The target is an acyl carrier protein from Streptomyces: MTASDLDHGNPAPRTAGSSPDEVRAWLIDCVAEHVRLPAEEIAPETPLAAYGLDSITAVSISIRIEDHFAITLDANAMWDHPTVAALAEMLSGRLLSAA

The starting design is an 89-residue minibinder: SSEVYAELELEKDGITVIARFYKDSRTLTVQFNEEKEVEFEDVYKIEEIQERLKEKVEELIEENGLKDFERIIAEILLDLTRFIRKINQ

The site on the target has a nonpolar middle, formed by Val59, Ile63 and Ala75. Ser55, Ile56 and Trp79 lie toward one end, and the acidic Glu66 and Asp67 toward the other.

The binder lays its second helix across this surface. Its Glu70 hydrogen-bonds to target Ser55, while its Arg71, Ile73 and Ala74 gather around target Ser55 and Trp79. Binder Glu75 meets target Ala75 and Asn76, and binder Leu78 and Thr81 cover the middle. Binder Arg82 and Arg85 form salt bridges with target Glu66 and Asp67, respectively. From the binder's first helix, Gln50, Glu51 and Lys54 touch target Ile56.

All structures and binding effects described here are computed, not measured.

## Mutant 1: A74E and L78Q

The pair A74E and L78Q comes out behind the starting design in the prediction. Binder Leu78 rests against target Val59, Ser62, Ile63 and Ala75. Glutamine keeps only Val59, adding hydrogen bonds to target Glu66 and the Leu73 backbone. Binder Glu74 gains a hydrogen bond to target Trp79, but binder Glu70 loses its bonds to Ser55. The new polar contacts apparently do not repay these losses, though neither mutation can be blamed alone.

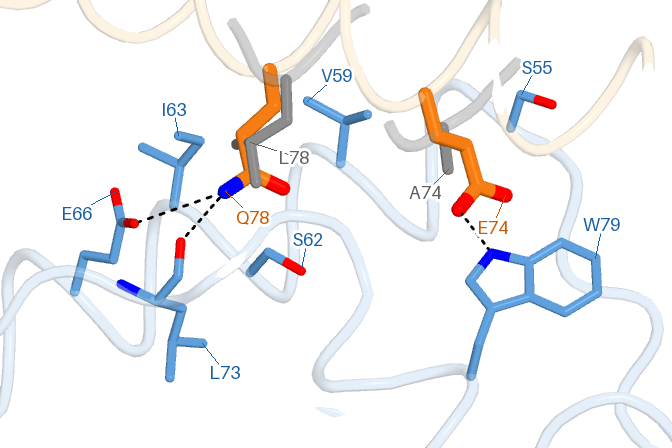
L78Q and A74E, with old side chains in gray, new ones in orange, and target residues including Val59, Glu66 and Trp79 in blue. Dashes in these pictures mark polar contacts in a single prediction; the text counts only contacts that most of the models share.

## Mutant 2: R71V and A74L

Together, R71V and A74L leave the prediction about level. Valine at binder position 71 still touches target Trp79. Binder Leu74 trades alanine's contacts with target Ser55 and Trp79 for one with Ala58, and binder Glu70 again loses its hydrogen bonds. With no net gain from the rearrangement, the starting design stays.

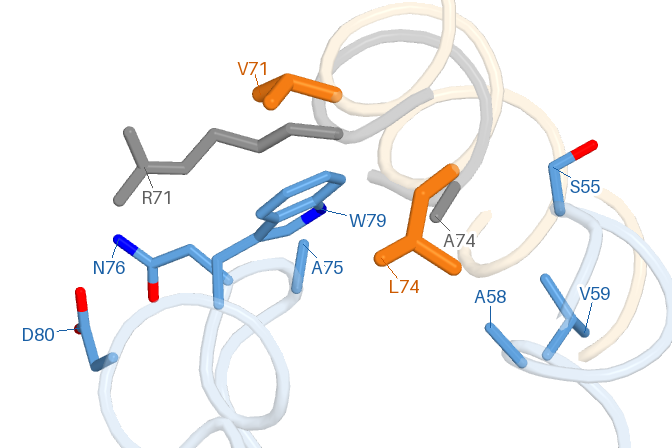
A74L and R71V near target Ser55, Ala58 and Trp79.

## Mutant 3: E70R and L78D

Combining E70R with L78D is computed to be strongly unfavorable. The mutant cannot be placed reliably on the target, so only the old contacts guide us. Arginine replaces the binder carboxylate that bonds to target Ser55, and aspartate puts a charge where leucine covered target Val59 and Ile63. Stripping water from a charged group is costly, which may explain part of the drop.

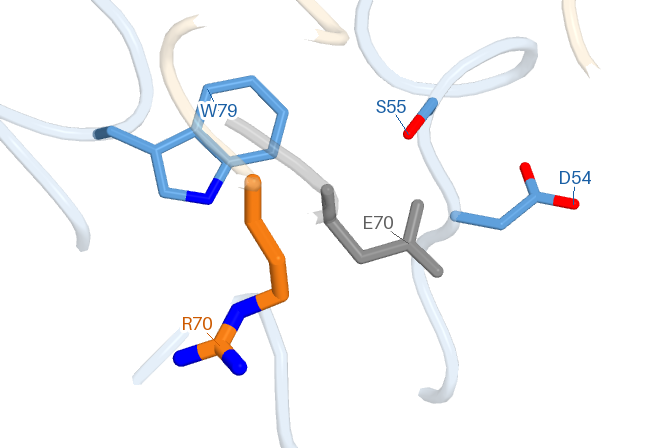
E70R laid onto the earlier design's pose, beside target Asp54, Ser55 and Trp79.

## Mutant 4: E70Y and R71F

With E70Y and R71F, the binder comes out behind in the prediction. Aromatic rings might seem good neighbors for target Trp79, but no dependable binding geometry emerges. One possible cost is losing the Glu70 carboxylate, with which the binder engages both the side chain and the backbone of target Ser55.

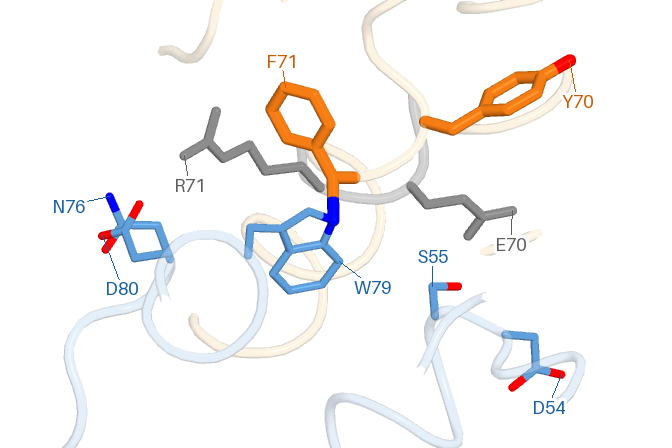
E70Y and R71F with target Ser55, Asn76 and Trp79.

## Mutant 5: Q50N and R82L

Q50N plus R82L falls far behind in the prediction, and the binder's placement becomes uncertain. The first mutation shortens a side chain next to target Ile56. The second removes the group that forms a salt bridge with target Glu66 and a hydrogen bond to the target's Leu73 backbone. That looks like the larger loss, although this pair does not separate the two.

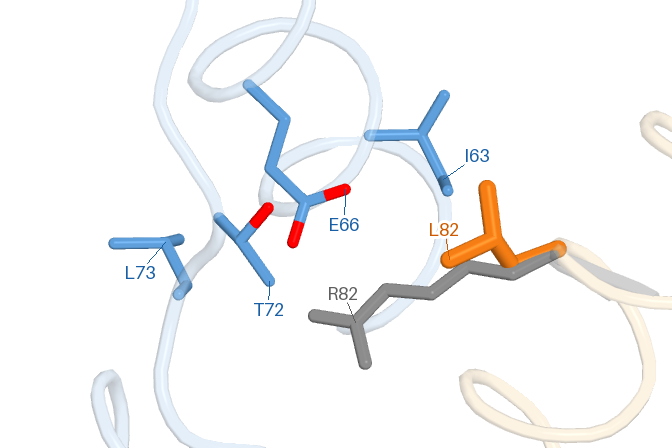
R82L superimposed on the earlier design's pose, with target Ile63, Glu66 and Leu73.

## Mutant 6: Q50G

On its own, Q50G is computed to be roughly neutral and is not kept. Glycine hardly reaches target Ile56, and binder Lys54 also loses contact with that residue. Binder Glu47 gains a hydrogen bond to target Ser60, while binder Glu51 approaches the like charge of target Asp54. The glutamine side chain appears dispensable.

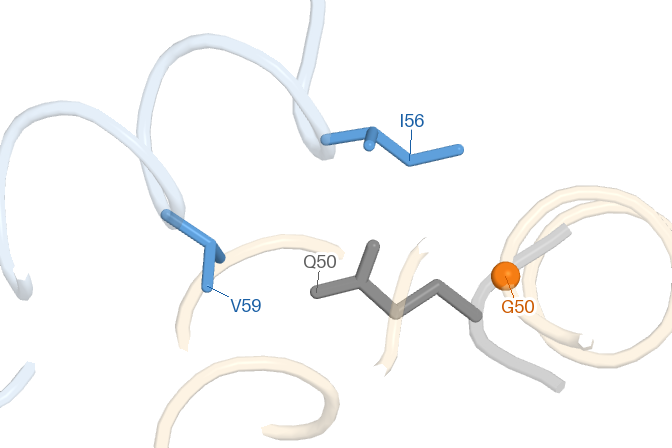
Q50G beside target Ile56 and Val59.

## Mutant 7: A74G and L78R

The prediction changes little with A74G and L78R, so the starting design remains the best so far. Binder Gly74 only grazes the target. Binder Arg78 keeps contact with target Val59 and Ala75, forms a salt bridge with Glu66, and hydrogen-bonds to Ser62 and the Leu73 backbone, which binder Arg82 releases. Arginine plausibly stands in for leucine because its long stem covers nonpolar surface while its tip reaches polar partners.

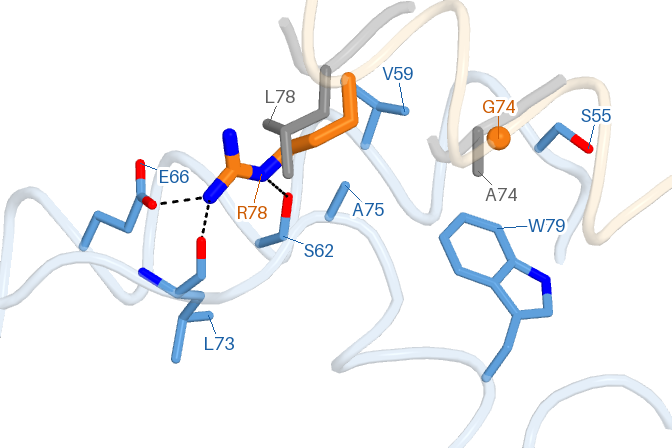
L78R and A74G among target Val59, Ser62, Glu66, Leu73 and Trp79.

## Mutant 8: R82D

The single mutation R82D is computed to be highly unfavorable, and it yields no trustworthy model of the complex. A short acid replaces the long cation that reached target Glu66 and the Leu73 backbone. Here the effect belongs to binder position 82 alone. It probably reflects both the lost bonds and repulsion from the target's acidic patch.

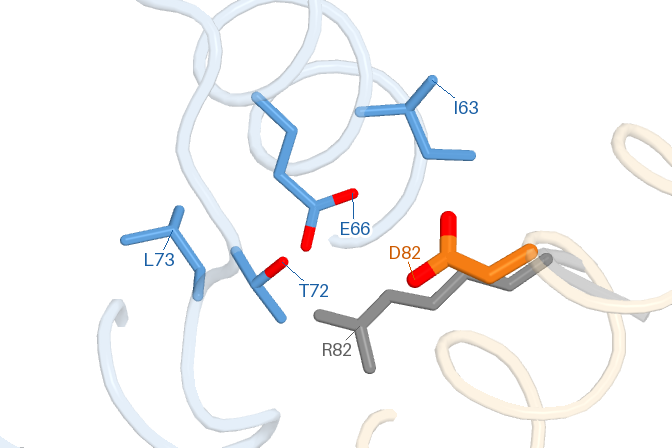
R82D with target Ile63, Glu66, Thr72 and Leu73.

## Mutant 9: I76L

I76L comes out about even in the prediction and is set aside. Although this position lies on the binder's second helix, neither side chain makes lasting contact with the target. A conservative swap outside the contact face is expected to matter little.

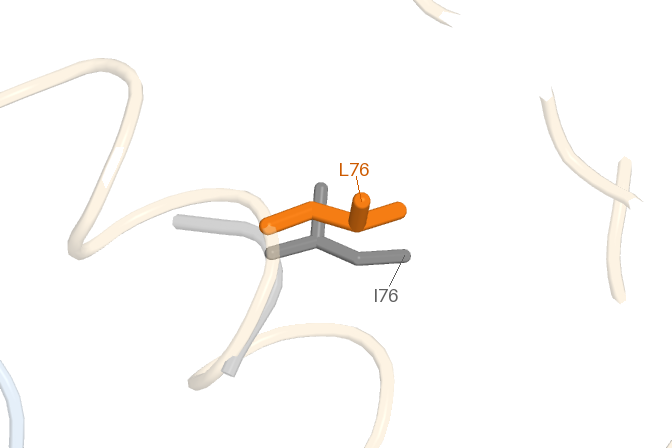
I76L, with no target residue near enough to draw.

## Mutant 10: V30I and E70R

Pairing V30I with E70R is computed to be unfavorable. Binder Val30, on the third strand, has no persistent target contact, whereas binder Glu70 bonds to target Ser55. The mutant's own contacts cannot be assigned with confidence. Both mutants containing E70R lose ground, which casts suspicion on it, and the steeper fall of mutant 3 suggests an added cost from L78D.

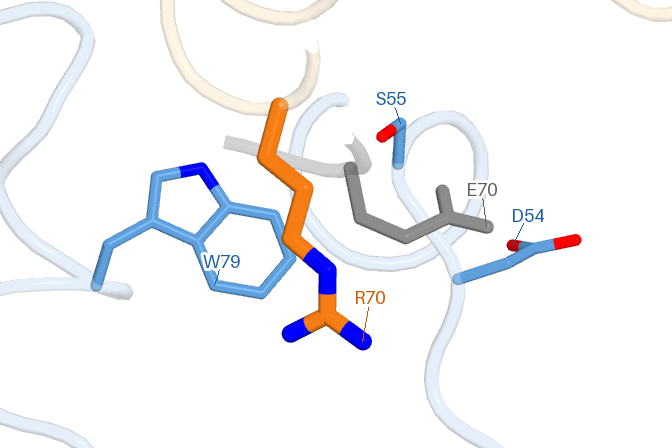
E70R near target Asp54, Ser55 and Trp79.

## Mutant 11: Q50L

Q50L comes out ahead in the prediction and becomes the best design so far. The contacts do not explain the gain, since binder Leu50 only brushes target Ile56, which glutamine touched more fully. Leucine may suit the binder's first helix, but helix stability is an incomplete explanation, given that glycine is tolerated here.

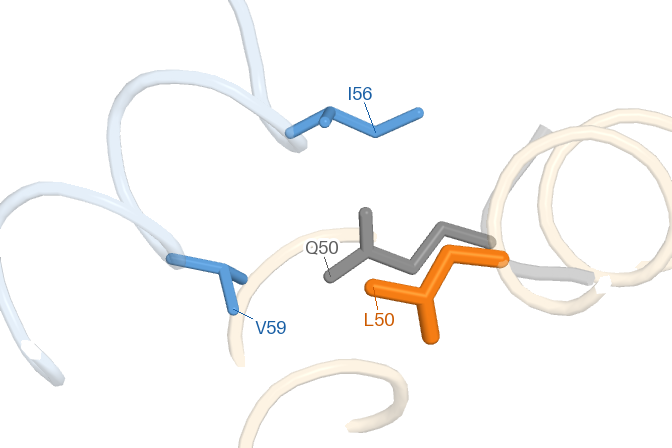
Q50L next to target Ile56 and Val59.

## Mutant 12: E75D and R82M

Added to the Q50L design, E75D and R82M put the binder far behind in the prediction. Binder Asp75 keeps target Ala75 but loses Asn76. Binder Met82 merely skims target Ile63 and Glu66, without arginine's salt bridge or backbone hydrogen bond. Both mutations may contribute, but the result matches the other replacements of Arg82 and suggests that a long side chain is not enough there.

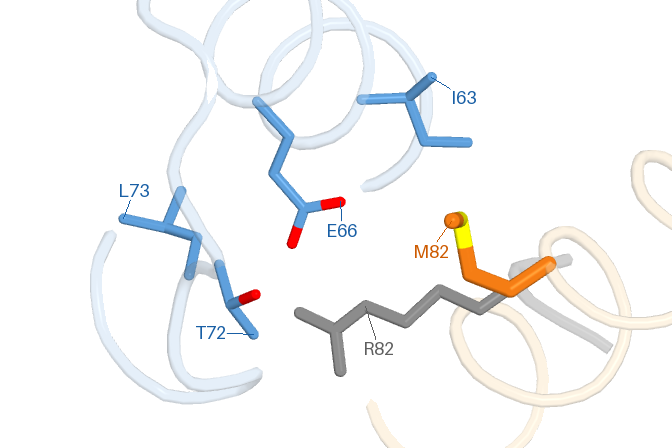
R82M facing target Ile63, Glu66 and Leu73.

## Mutant 13: E51P and E70S

E51P with E70S is computed to be very unfavorable, and the bound arrangement is unresolved. Proline replaces a binder residue that touches target Ile56, and it may distort the first helix because it lacks a backbone amide hydrogen. Serine may be too short to reach target Asp54 and Ser55, both of which binder Glu70 contacts in the best design so far.

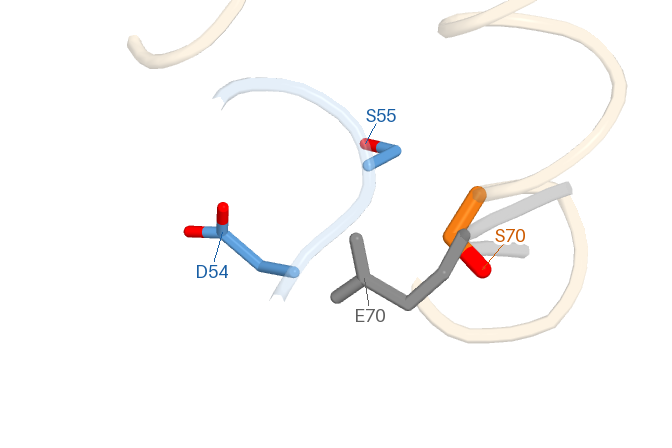
E70S alongside target Asp54 and Ser55.

## Mutant 14: E11V and E75V

The mutant carrying E11V and E75V comes out far ahead in the prediction, and both mutations join Q50L. Binder position 11, on the first strand, has no stable target contact before or after. Binder Val75 touches target Ala75 and Asn76, as glutamate did. Valine plausibly covers this uncharged patch without the cost of desolvating a carboxylate. It also suits strands, and removing two acids may ease repulsion from the target, so the credit cannot be divided.

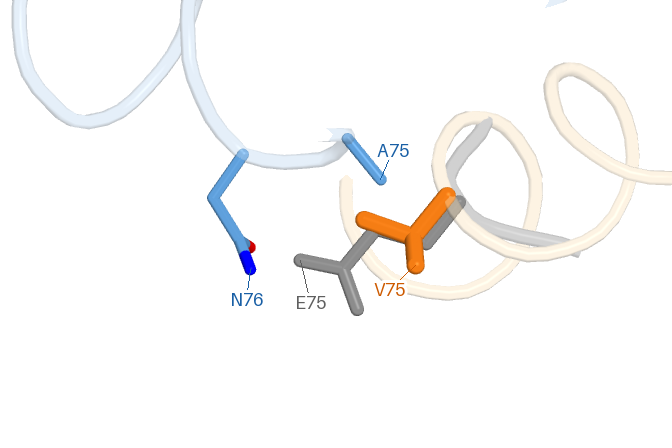
E75V against target Ala75 and Asn76.

## Mutant 15: R71Q and L77I

Relative to that design, R71Q with L77I is computed to be unfavorable, and neither is kept. Binder Gln71 preserves the hydrogen bond to target Asn76 and the contact with Trp79 that arginine makes at this stage. Binder Ile77 engages target Val59 more fully than leucine did, but binder Thr81 loses Val59 and binder Arg85 loses target Ile63. A local gain may be costing packing farther along the helix.

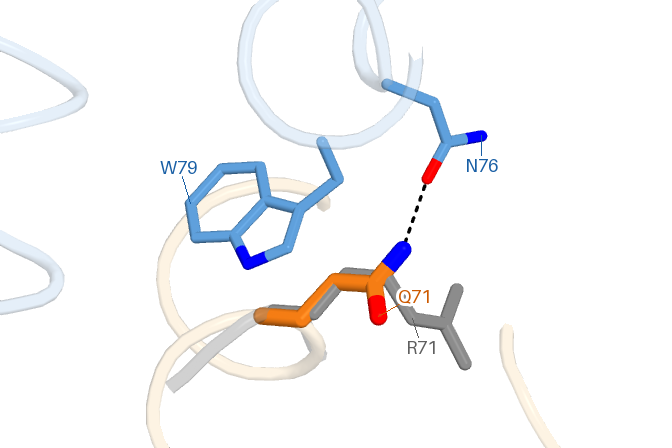
R71Q with target Asn76 and Trp79.

## Mutant 16: D13E and I73T

D13E and I73T together come out ahead in the prediction, and both are kept. Binder position 13 sits in a loop and makes no sustained target contact with either side chain. Binder Thr73 touches target Ser55 as isoleucine did, while binder Glu70 loses its bond to the Ser55 side chain and keeps the one to the backbone. A smaller, more polar residue may suit this edge, but the contacts offer no clear explanation.

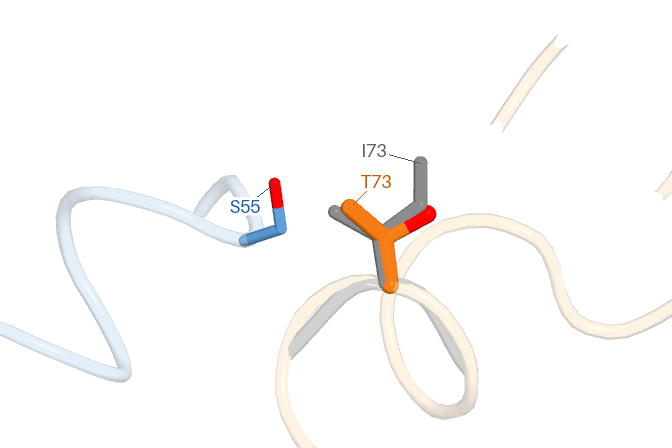
I73T beside target Ser55.

## The resulting design and the target's preferences

The best design overall carries E11V, D13E, Q50L, I73T and E75V. It comes out far ahead of the start in the prediction, with a confidently modelled interface.

Its sequence is: SSEVYAELELVKEGITVIARFYKDSRTLTVQFNEEKEVEFEDVYKIEEILERLKEKVEELIEENGLKDFERITAVILLDLTRFIRKINQ

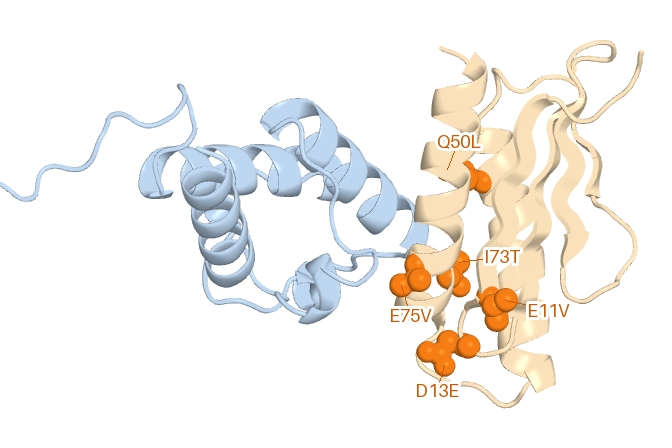
The final complex, with the target in pale blue, the binder in pale orange, and side chains that differ from the start as orange spheres.

The predictions favor a helix that covers the target's nonpolar middle and presents positive charge to its acidic end. The clearest preference is for binder Arg82, which engages target Glu66 and the Leu73 backbone. Binder Arg85, paired with target Asp67, and binder Thr81, over Val59 and Ile63, complete this region, though neither is tested by mutation. Binder position 78 appears to need a substantial nonpolar portion, supplied by leucine or, alongside Gly74, by arginine.

At the other end, the predictions favor keeping binder Glu70 against target Ser55, with binder Arg71 and Ala74 beside Trp79. The favored binder also has valine at 75 and threonine at 73, each supported only as part of a pair. On its first helix, Glu51 and Lys54 contact target Ile56, and leucine is preferred at 50 despite making little contact.

The main change to avoid in the binder is replacing Arg82. On the weaker evidence of paired mutations, the predictions also disfavor replacing Glu70, putting aspartate or glutamine at 78, and introducing proline at 51.